Researcher: The target is futalosine hydrolase: MRPLLMVATPGEAQHLRGLGVSVRVSGIGAVNAALATADAVREERPDLVVSVGIGGAYPSSGLTFGDVAFSSEMIYATLGAMGGEGGQEFLDLAALGFELVDGLHNRLPAWDGAREWTRRAQGVLGEVNARAVLGPILTVDTVTGTASGADILERRFPGALVEGMEGSAVAHAARRLGVPALEIRSVSNPVGPRDRAAWRISEALTSLTVALQTVLRN

The starting design is a 69-residue minibinder: MSFEIKVENGKIVITPDNPEILKTLEKFAKLYEEEIKEKAKSEEEYLKNLEKAAEKLKKVAKVLAKLAE

Folding the sequences together gives this model.
Amino acid sequence: MRPLLMVATPGEAQHLRGLGVSVRVSGIGAVNAALATADAVREERPDLVVSVGIGGAYPSSGLTFGDVAFSSEMIYATLGAMGGEGGQEFLDLAALGFELVDGLHNRLPAWDGAREWTRRAQGVLGEVNARAVLGPILTVDTVTGTASGADILERRFPGALVEGMEGSAVAHAARRLGVPALEIRSVSNPVGPRDRAAWRISEALTSLTVALQTVLRN
Amino acid sequence: MSFEIKVENGKIVITPDNPEILKTLEKFAKLYEEEIKEKAKSEEEYLKNLEKAAEKLKKVAKVLAKLAE
Repeated sequence: MRPLLMVATPGEAQHLRGLGVSVRVSGIGAVNAALATADAVREERPDLVVSVGIGGAYPSSGLTFGDVAFSSEMIYATLGAMGGEGGQEFLDLAALGFELVDGLHNRLPAWDGAREWTRRAQGVLGEVNARAVLGPILTVDTVTGTASGADILERRFPGALVEGMEGSAVAHAARRLGVPALEIRSVSNPVGPRDRAAWRISEALTSLTVALQTVLRN
Repeated sequence: MSFEIKVENGKIVITPDNPEILKTLEKFAKLYEEEIKEKAKSEEEYLKNLEKAAEKLKKVAKVLAKLAE
């Protein structure tokens, strides 16, 4: 298997080089991620595309700093319409009658191997007091900045583990080109009020590298 | 395979036993040092958190060494 790693920033990428697989930097956000993924898939013809990075954990997930989320699905969490009384009802693409790709709407299923990779990572991450958990990962265009915003998204997407800004776009581009995708994010912060002083990027990047080295080894 | 990982003179010092993973551990040590230094409100808090990071890195080193076998 020849996986390709898509990562949003050079700062994240520098810790992933040396894993023996191709690493491409996309830039921040869904458009950069989709464009860079499509280019990389055409050039390298990988068997799997993996969107990787750090992310924020939703409170109900139970995840904390250094824990690692593996996607069961990637969800375009903010692609839709606000409607209903007072403009507060979120209408996803299915409710609006729009297809995104392959008859799918907001939710893109992850690669079939995601569960096995989660189990392998859990065995190793446990040795460093971290967890690996399989579940939905949300893609947002604006990082969630309030506890009420987090609560809304958790109710809208039950089981959501973490949020990022790229994963659904990576999966979308890969699926258009016939390649399965997966998203893996380590937790650097809780979702909610922005408090950079509470972020633990070092712990997140360390756990991410350990997880990837576990699942990518030959 | 083993690594000695210690806090000395305000830095995480790694005594190499396996050079192929040393570079990775040094990158993590620098990342922890910078993040902890930015957040610390005193030298005491800095050194306390640096010791915690060093303990974490000892566990990471063992895991990385096992994966390299």

How does it sit?

Modeller: Every structure and outcome here is computed, not measured. On binder helix 1, F28, L31 and Y32 lie against the target helix spanning S202 to T209. Binder K27 reaches target Q14, while E35 and K39 hydrogen-bond to the target backbone around W199 to S202. Binder helix 2 covers target V124, V128, T206 and Q213.

Researcher: Binder V63 rests on target V124 and E127, and L67 on target V124, Q213 and T214. What does V63F/L67F do?

Modeller: Predicted binding is far weaker, and no reliable placement emerges. Two aromatic rings may be too bulky beside target V124.

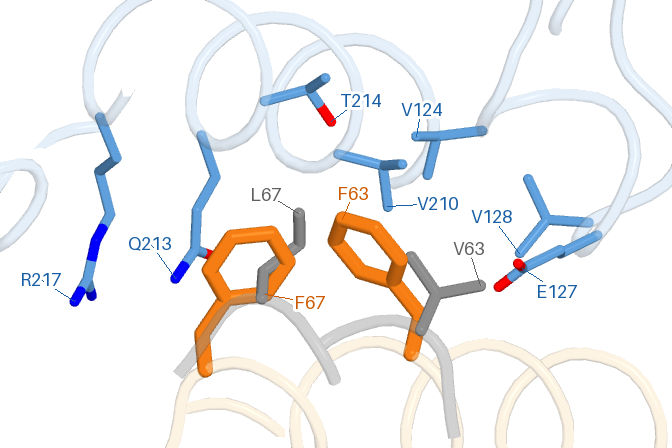
V63F/L67F near target V124, E127 and Q213, with old side chains gray, new ones orange and target residues blue. Throughout, dashed lines are the polar contacts of just the one model drawn; the text goes by what most predictions agree on, which may be fewer bonds.

Researcher: And F28H/Y32F? F28 touches target T206 and T209, and Y32 touches target S202 and E203.

Modeller: This design is superior by the score and becomes the incumbent. H28 hydrogen-bonds to both threonines, while F32 keeps the old packing and adds target T206. Histidine probably suits these hydroxyls by offering a ring with polar atoms, though neither edit is isolated.

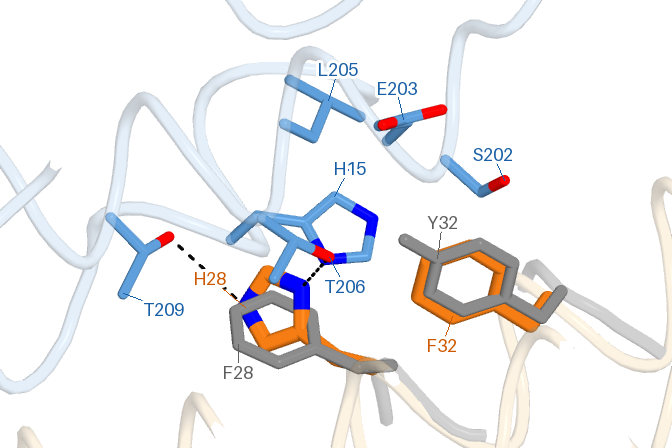
F28H/Y32F beside target S202, E203, T206 and T209.

Researcher: K39 bonds to the target backbone at A197 and W199, and V60 sits on target T206 and V210. How does K39D/V60Y fare?

Modeller: It is far inferior by the score, although D39 forms a salt bridge with target R200 and Y60 bonds to target S207. Binder K56 loses its bond to target V128, and E35 its packing on target I201, so the new contacts may displace useful ones.

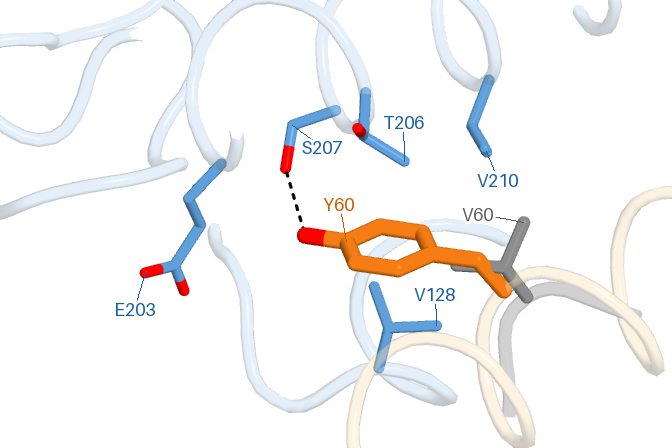
V60Y among target V128, T206, S207 and V210.

Researcher: What about H28S/F32T/K56H/A68D? H28 bonds to the target threonines, F32 covers target S202, E203 and T206, K56 bonds to target V128 and E203, and A68 grazes target R217.

Modeller: Predicted binding is much weaker, with no dependable pose. Shrinking both helix 1 rings plausibly strips away central packing.

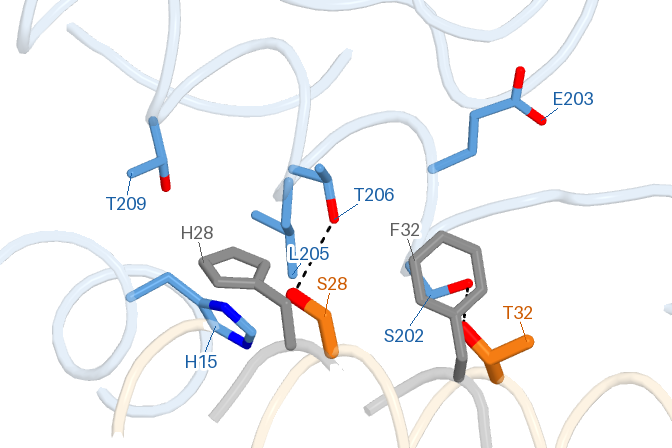
H28S/F32T near target S202, E203, T206 and T209.

Researcher: E35 hydrogen-bonds to target I201 and S202, K39 to the nearby target backbone, and V60 and V63 meet the target around T206 and V124. What follows from E35I/K39H/V60K/V63I?

Modeller: The design is far inferior by the score, and its placement is uncertain. Isoleucine cannot reproduce glutamate's hydrogen bonds, and K60 may bury a charge.

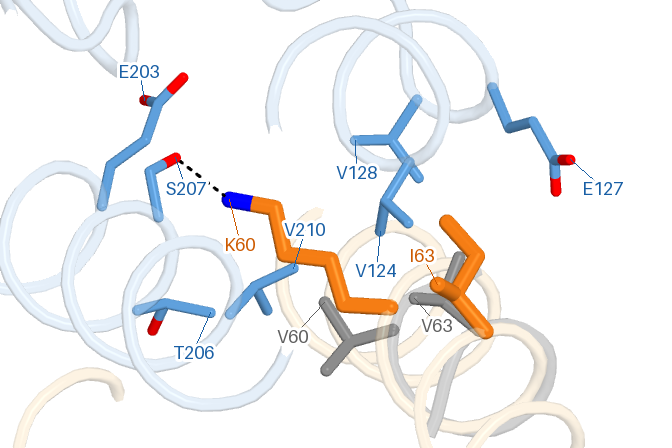
V60K/V63I near target V124, E127, T206 and V210.

Researcher: Consider L64M/K66E/L67F. L64 and K66 only brush target Q213 and E127, respectively, while L67 contacts target V124, Q213, T214 and R217.

Modeller: Predicted binding is far weaker, without a trustworthy pose. Both designs containing L67F behave this way, which casts suspicion on it, but E66 could also repel target E127.

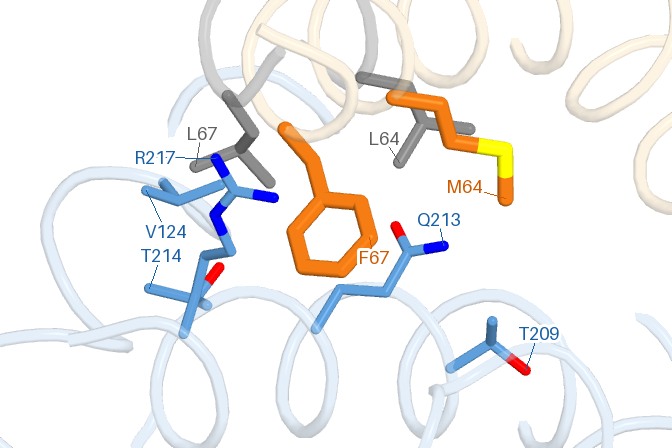
L64M/L67F beside target V124, Q213, T214 and R217.

Researcher: L31 lies against target H15, S202 and L205, K39 bonds to the target backbone, and K59 leans on target V128. What does L31Y/K39W/K59S give?

Modeller: Weaker predicted binding. Y31 bonds to target Q14 but leaves L205, and S59 still meets target V128. W39 packs against target A197 and R200 without lysine's hydrogen bonds, which may be part of the cost.

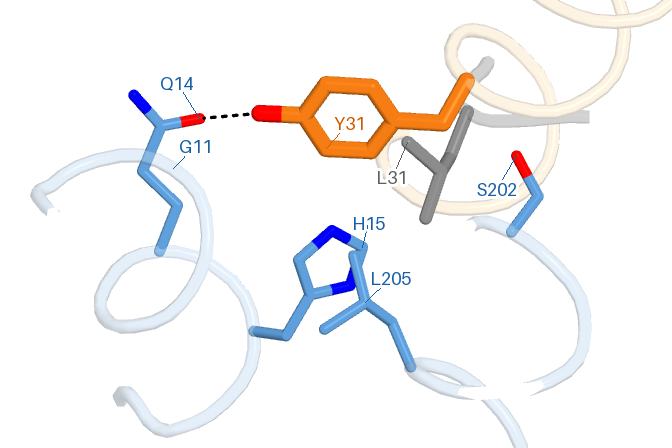
L31Y near target Q14, H15, S202 and L205.

Researcher: And K27H/H28F/A68I? In the incumbent, K27 skims target Q14, H15 and R17, H28 bonds to target T206 and T209, and A68 grazes target R217.

Modeller: It is inferior by the score. H27 gains a bond to target H15, I68 finds no lasting partner, and F28 packs against the threonines without bonding. That supports a role for histidine's polar atoms at 28.

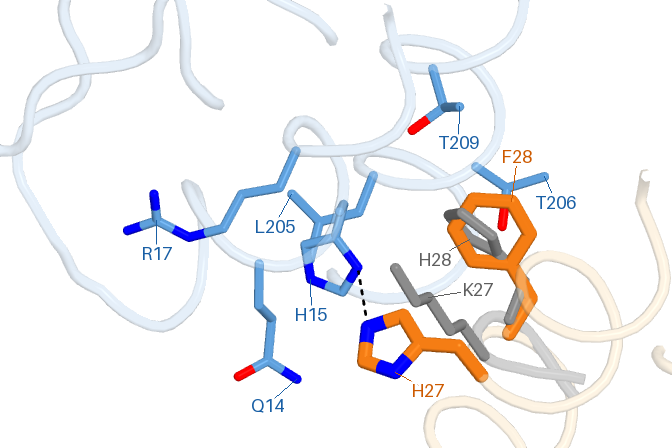
K27H/H28F beside target Q14, H15, T206 and T209.

Researcher: K27 makes only light contact, E38 has no steady partner, K59 meets target V128, and L67 spans target V124 and the Q213 patch. How about K27R/E38Q/K59A/L67M?

Modeller: Predicted binding is essentially unchanged, so the incumbent stays. R27 bonds to the backbone of target R17, A59 still touches V128, and M67 keeps the Q213 patch but leaves V124. Small gains and losses may cancel.

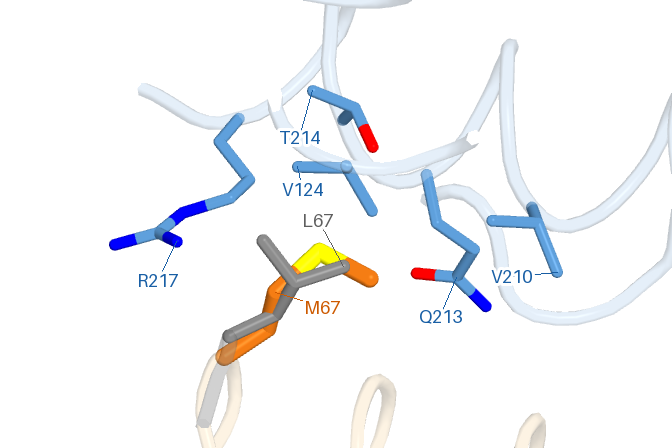
L67M near target V124, Q213, T214 and R217.

Researcher: What of K27G/K59H/L64F? K27 skims the target around H15, K59 rests on target V128, and L64 brushes target Q213.

Modeller: Predicted binding is weaker. F64 gains packing on target V210 and Q213, but G27 and H59 hardly reach the target, and binder L67 loses its backbone bond to target R217. Glycine may also loosen helix 1.

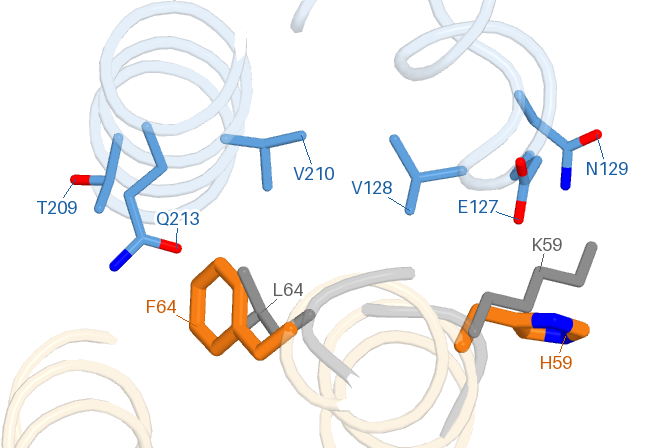
K59H/L64F near target E127, V128, V210 and Q213.

Researcher: Take K27R/L31S/K56F. K27 is loosely engaged, L31 contacts target H15, S202 and L205, and K56 bonds to target V128 and forms a salt bridge with target E203.

Modeller: Predicted binding is stronger, making this the incumbent. R27 bonds to the backbone of target Q14 and R17, S31 bonds to target H15 and S202, and F56 covers target V128, E203 and T206. Binder H28 also gains a bond to the backbone of target H15. The small serine may let helix 1 settle closer, though the credit cannot be divided.

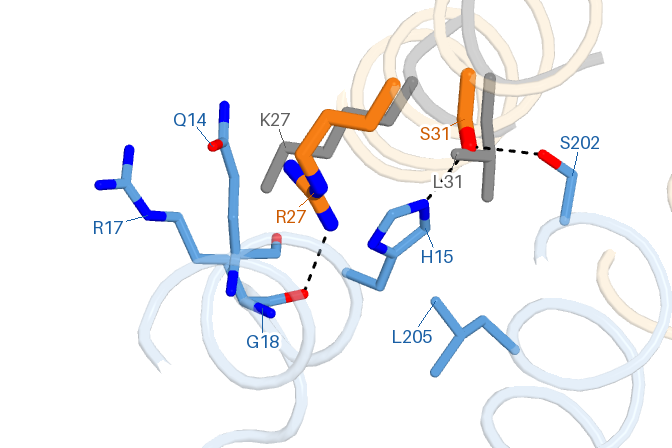
K27R/L31S beside target Q14, H15, R17 and S202.

Researcher: F56 now covers that V128 patch, and L67 touches target V124, Q213 and T214. What happens with F56W/L67D?

Modeller: By the score, it is far inferior. W56 keeps the packing and bonds to the backbone of target V128. D67 bonds to target T214 but gives up leucine's packing on all three residues, so a charge on this partly nonpolar patch is the likelier problem.

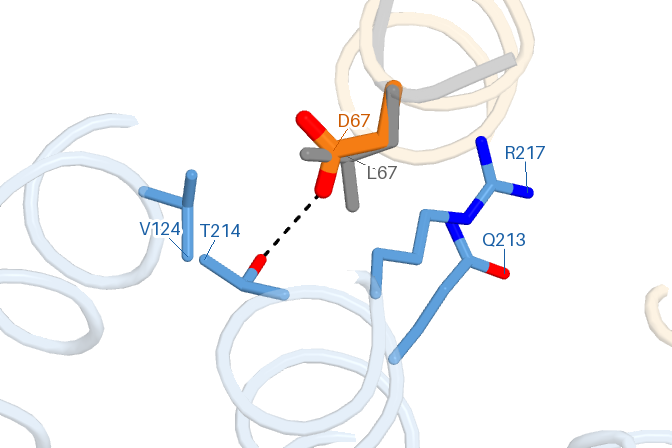
L67D near target V124, Q213, T214 and R217.

Researcher: And H28T/F32K/K39V/F56Y? H28 links target H15, T206 and T209, F32 lies on target S202 and E203, K39 holds target A197 and W199, and F56 covers the V128 patch.

Modeller: Predicted binding is much weaker. K32 pairs with target E203, but T28 keeps only a bond to target T206, while V39 and Y56 scarcely make contact. A salt bridge apparently cannot replace so much fit.

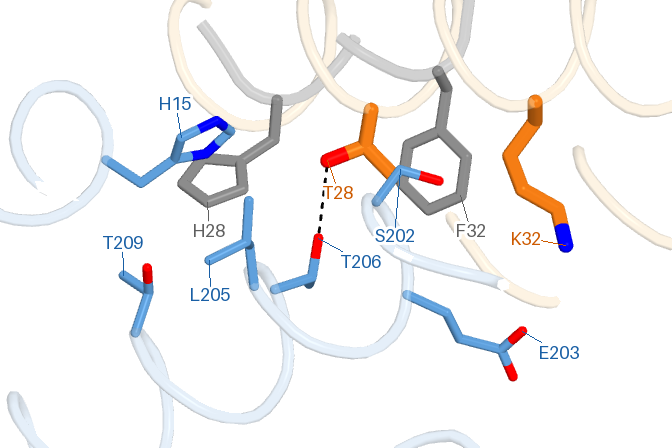
H28T/F32K beside target H15, E203, T206 and T209.

Researcher: H28 makes those same links, and K66 now forms a salt bridge with target E127. How does H28L/K66W do?

Modeller: It is far inferior by the score. L28 merely rests on target T206, W66 loses the salt bridge, and binder R27 and S31 lose bonds to target Q14 and H15. H28 may help hold its neighbours in place.

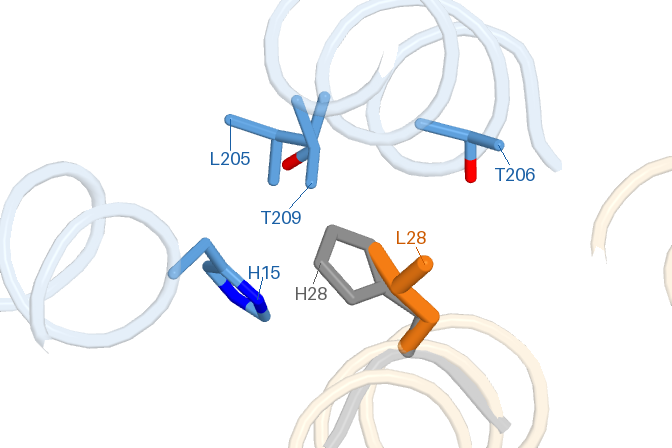
H28L near target H15, L205, T206 and T209.

Researcher: R27 bonds to target Q14 and R17, F32 covers target S202 and E203, and E35 bonds to target I201 and S202. What about R27M/F32D/E35D?

Modeller: Predicted binding is far weaker. M27 only leans on target Q14. D32 bonds to target S202 but loses the ring's packing and may repel E203. D35 hardly contacts the target, probably because aspartate is too short.

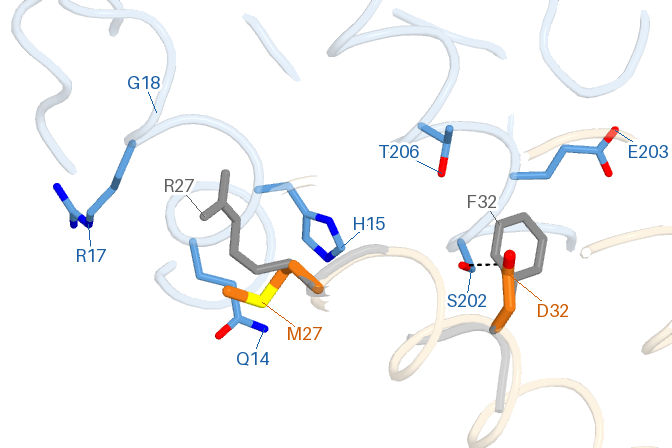
R27M/F32D near target Q14, R17, S202 and E203.

Researcher: Consider R27K/S31L/A54V/K66R. R27 bonds to target Q14 and R17, S31 to target H15 and S202, A54 has no steady contact, and K66 pairs with target E127.

Modeller: This design is inferior by the score. K27 loses target R17, L31 lacks serine's side-chain bonds, and binder H28 loses its bond to target H15. V54 stays unengaged and R66 keeps the bridge. With F56 still present, this suggests that R27, S31 or both matter.

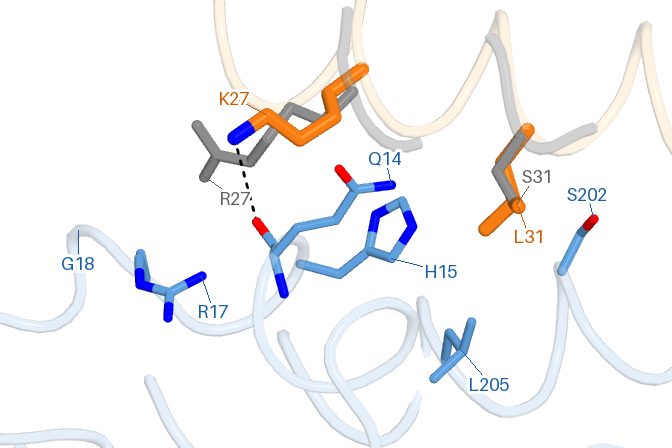
R27K/S31L beside target Q14, H15, R17 and S202.

Researcher: E35 grips the target backbone at I201 and S202, and V60 sits on target T206 and V210. What does E35K/V60L do?

Modeller: Predicted binding is much weaker, and no reliable pose appears. Backbone NH groups at the start of that target helix suit a carboxylate, so charge reversal is a likely cause. L60 could also crowd its site.

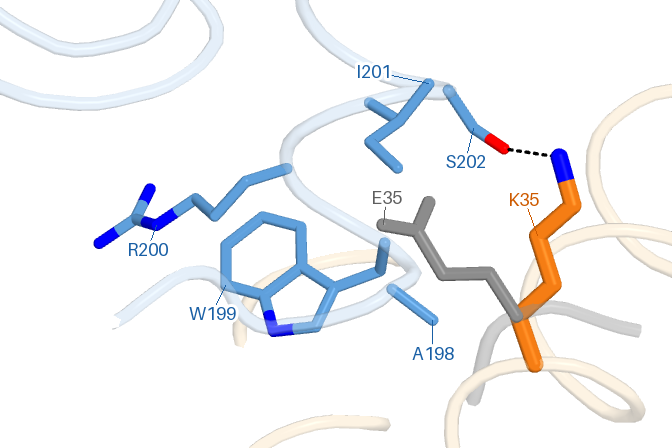
E35K near target W199, R200, I201 and S202.

Researcher: Binder T15 and P16, on strand 2, and K48, on helix 2, have no steady target contact, while K66 pairs with target E127. How does T15E/P16A/K48R/K66R fare?

Modeller: It is far superior by the score and becomes the incumbent. Binder E15, A16 and R48 remain unengaged, R66 keeps the bridge, and L67 loses its packing on target T214. The contacts do not explain the gain; an effect on the binder's own fold is possible.

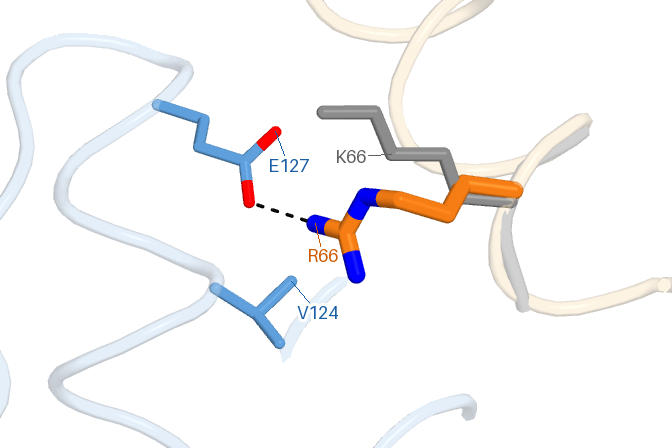
K66R beside target V124 and E127.

Researcher: Which design is best overall?

Modeller: That one, with far stronger predicted binding than the start and a confidently modelled interface. It carries T15E/P16A/K27R/F28H/L31S/Y32F/K48R/K56F/K66R: MSFEIKVENGKIVIEADNPEILKTLERHAKSFEEEIKEKAKSEEEYLRNLEKAAEFLKKVAKVLARLAE

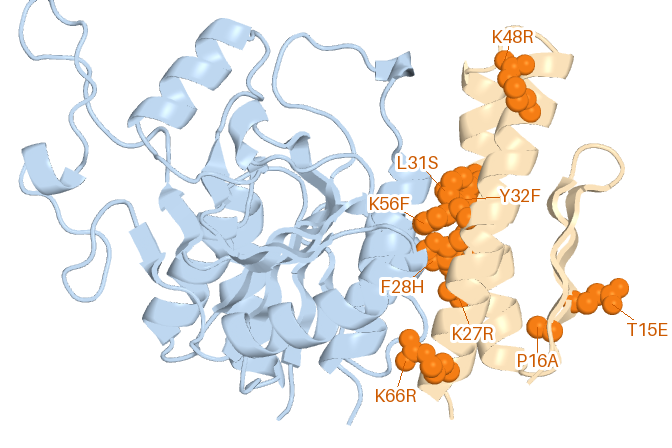
The final complex, target pale blue and binder pale orange, with side chains that differ from the start as orange spheres.

Researcher: What does this target want from a binder?

Modeller: On helix 1, the predictions favor a hydrogen-bond network: arginine at 27 for the backbone of target Q14 and R17, histidine at 28 for target H15, T206 and T209, and serine at 31 for target H15 and S202. Phenylalanine at 32 supplies packing, while glutamate at 35 and lysine at 39 reach the target backbone around W199 to S202.

On helix 2, they favor phenylalanine at 56 against target V128, compact valines at 60 and 63, a positive charge at 66 for target E127, and leucine or perhaps methionine at 67. They disfavor designs that replace H28, E35 or K39, put polar residues at 32, enlarge 60 or 63, or bring a ring or an acid to 67. Since the edits come in groups, each preference remains an inference.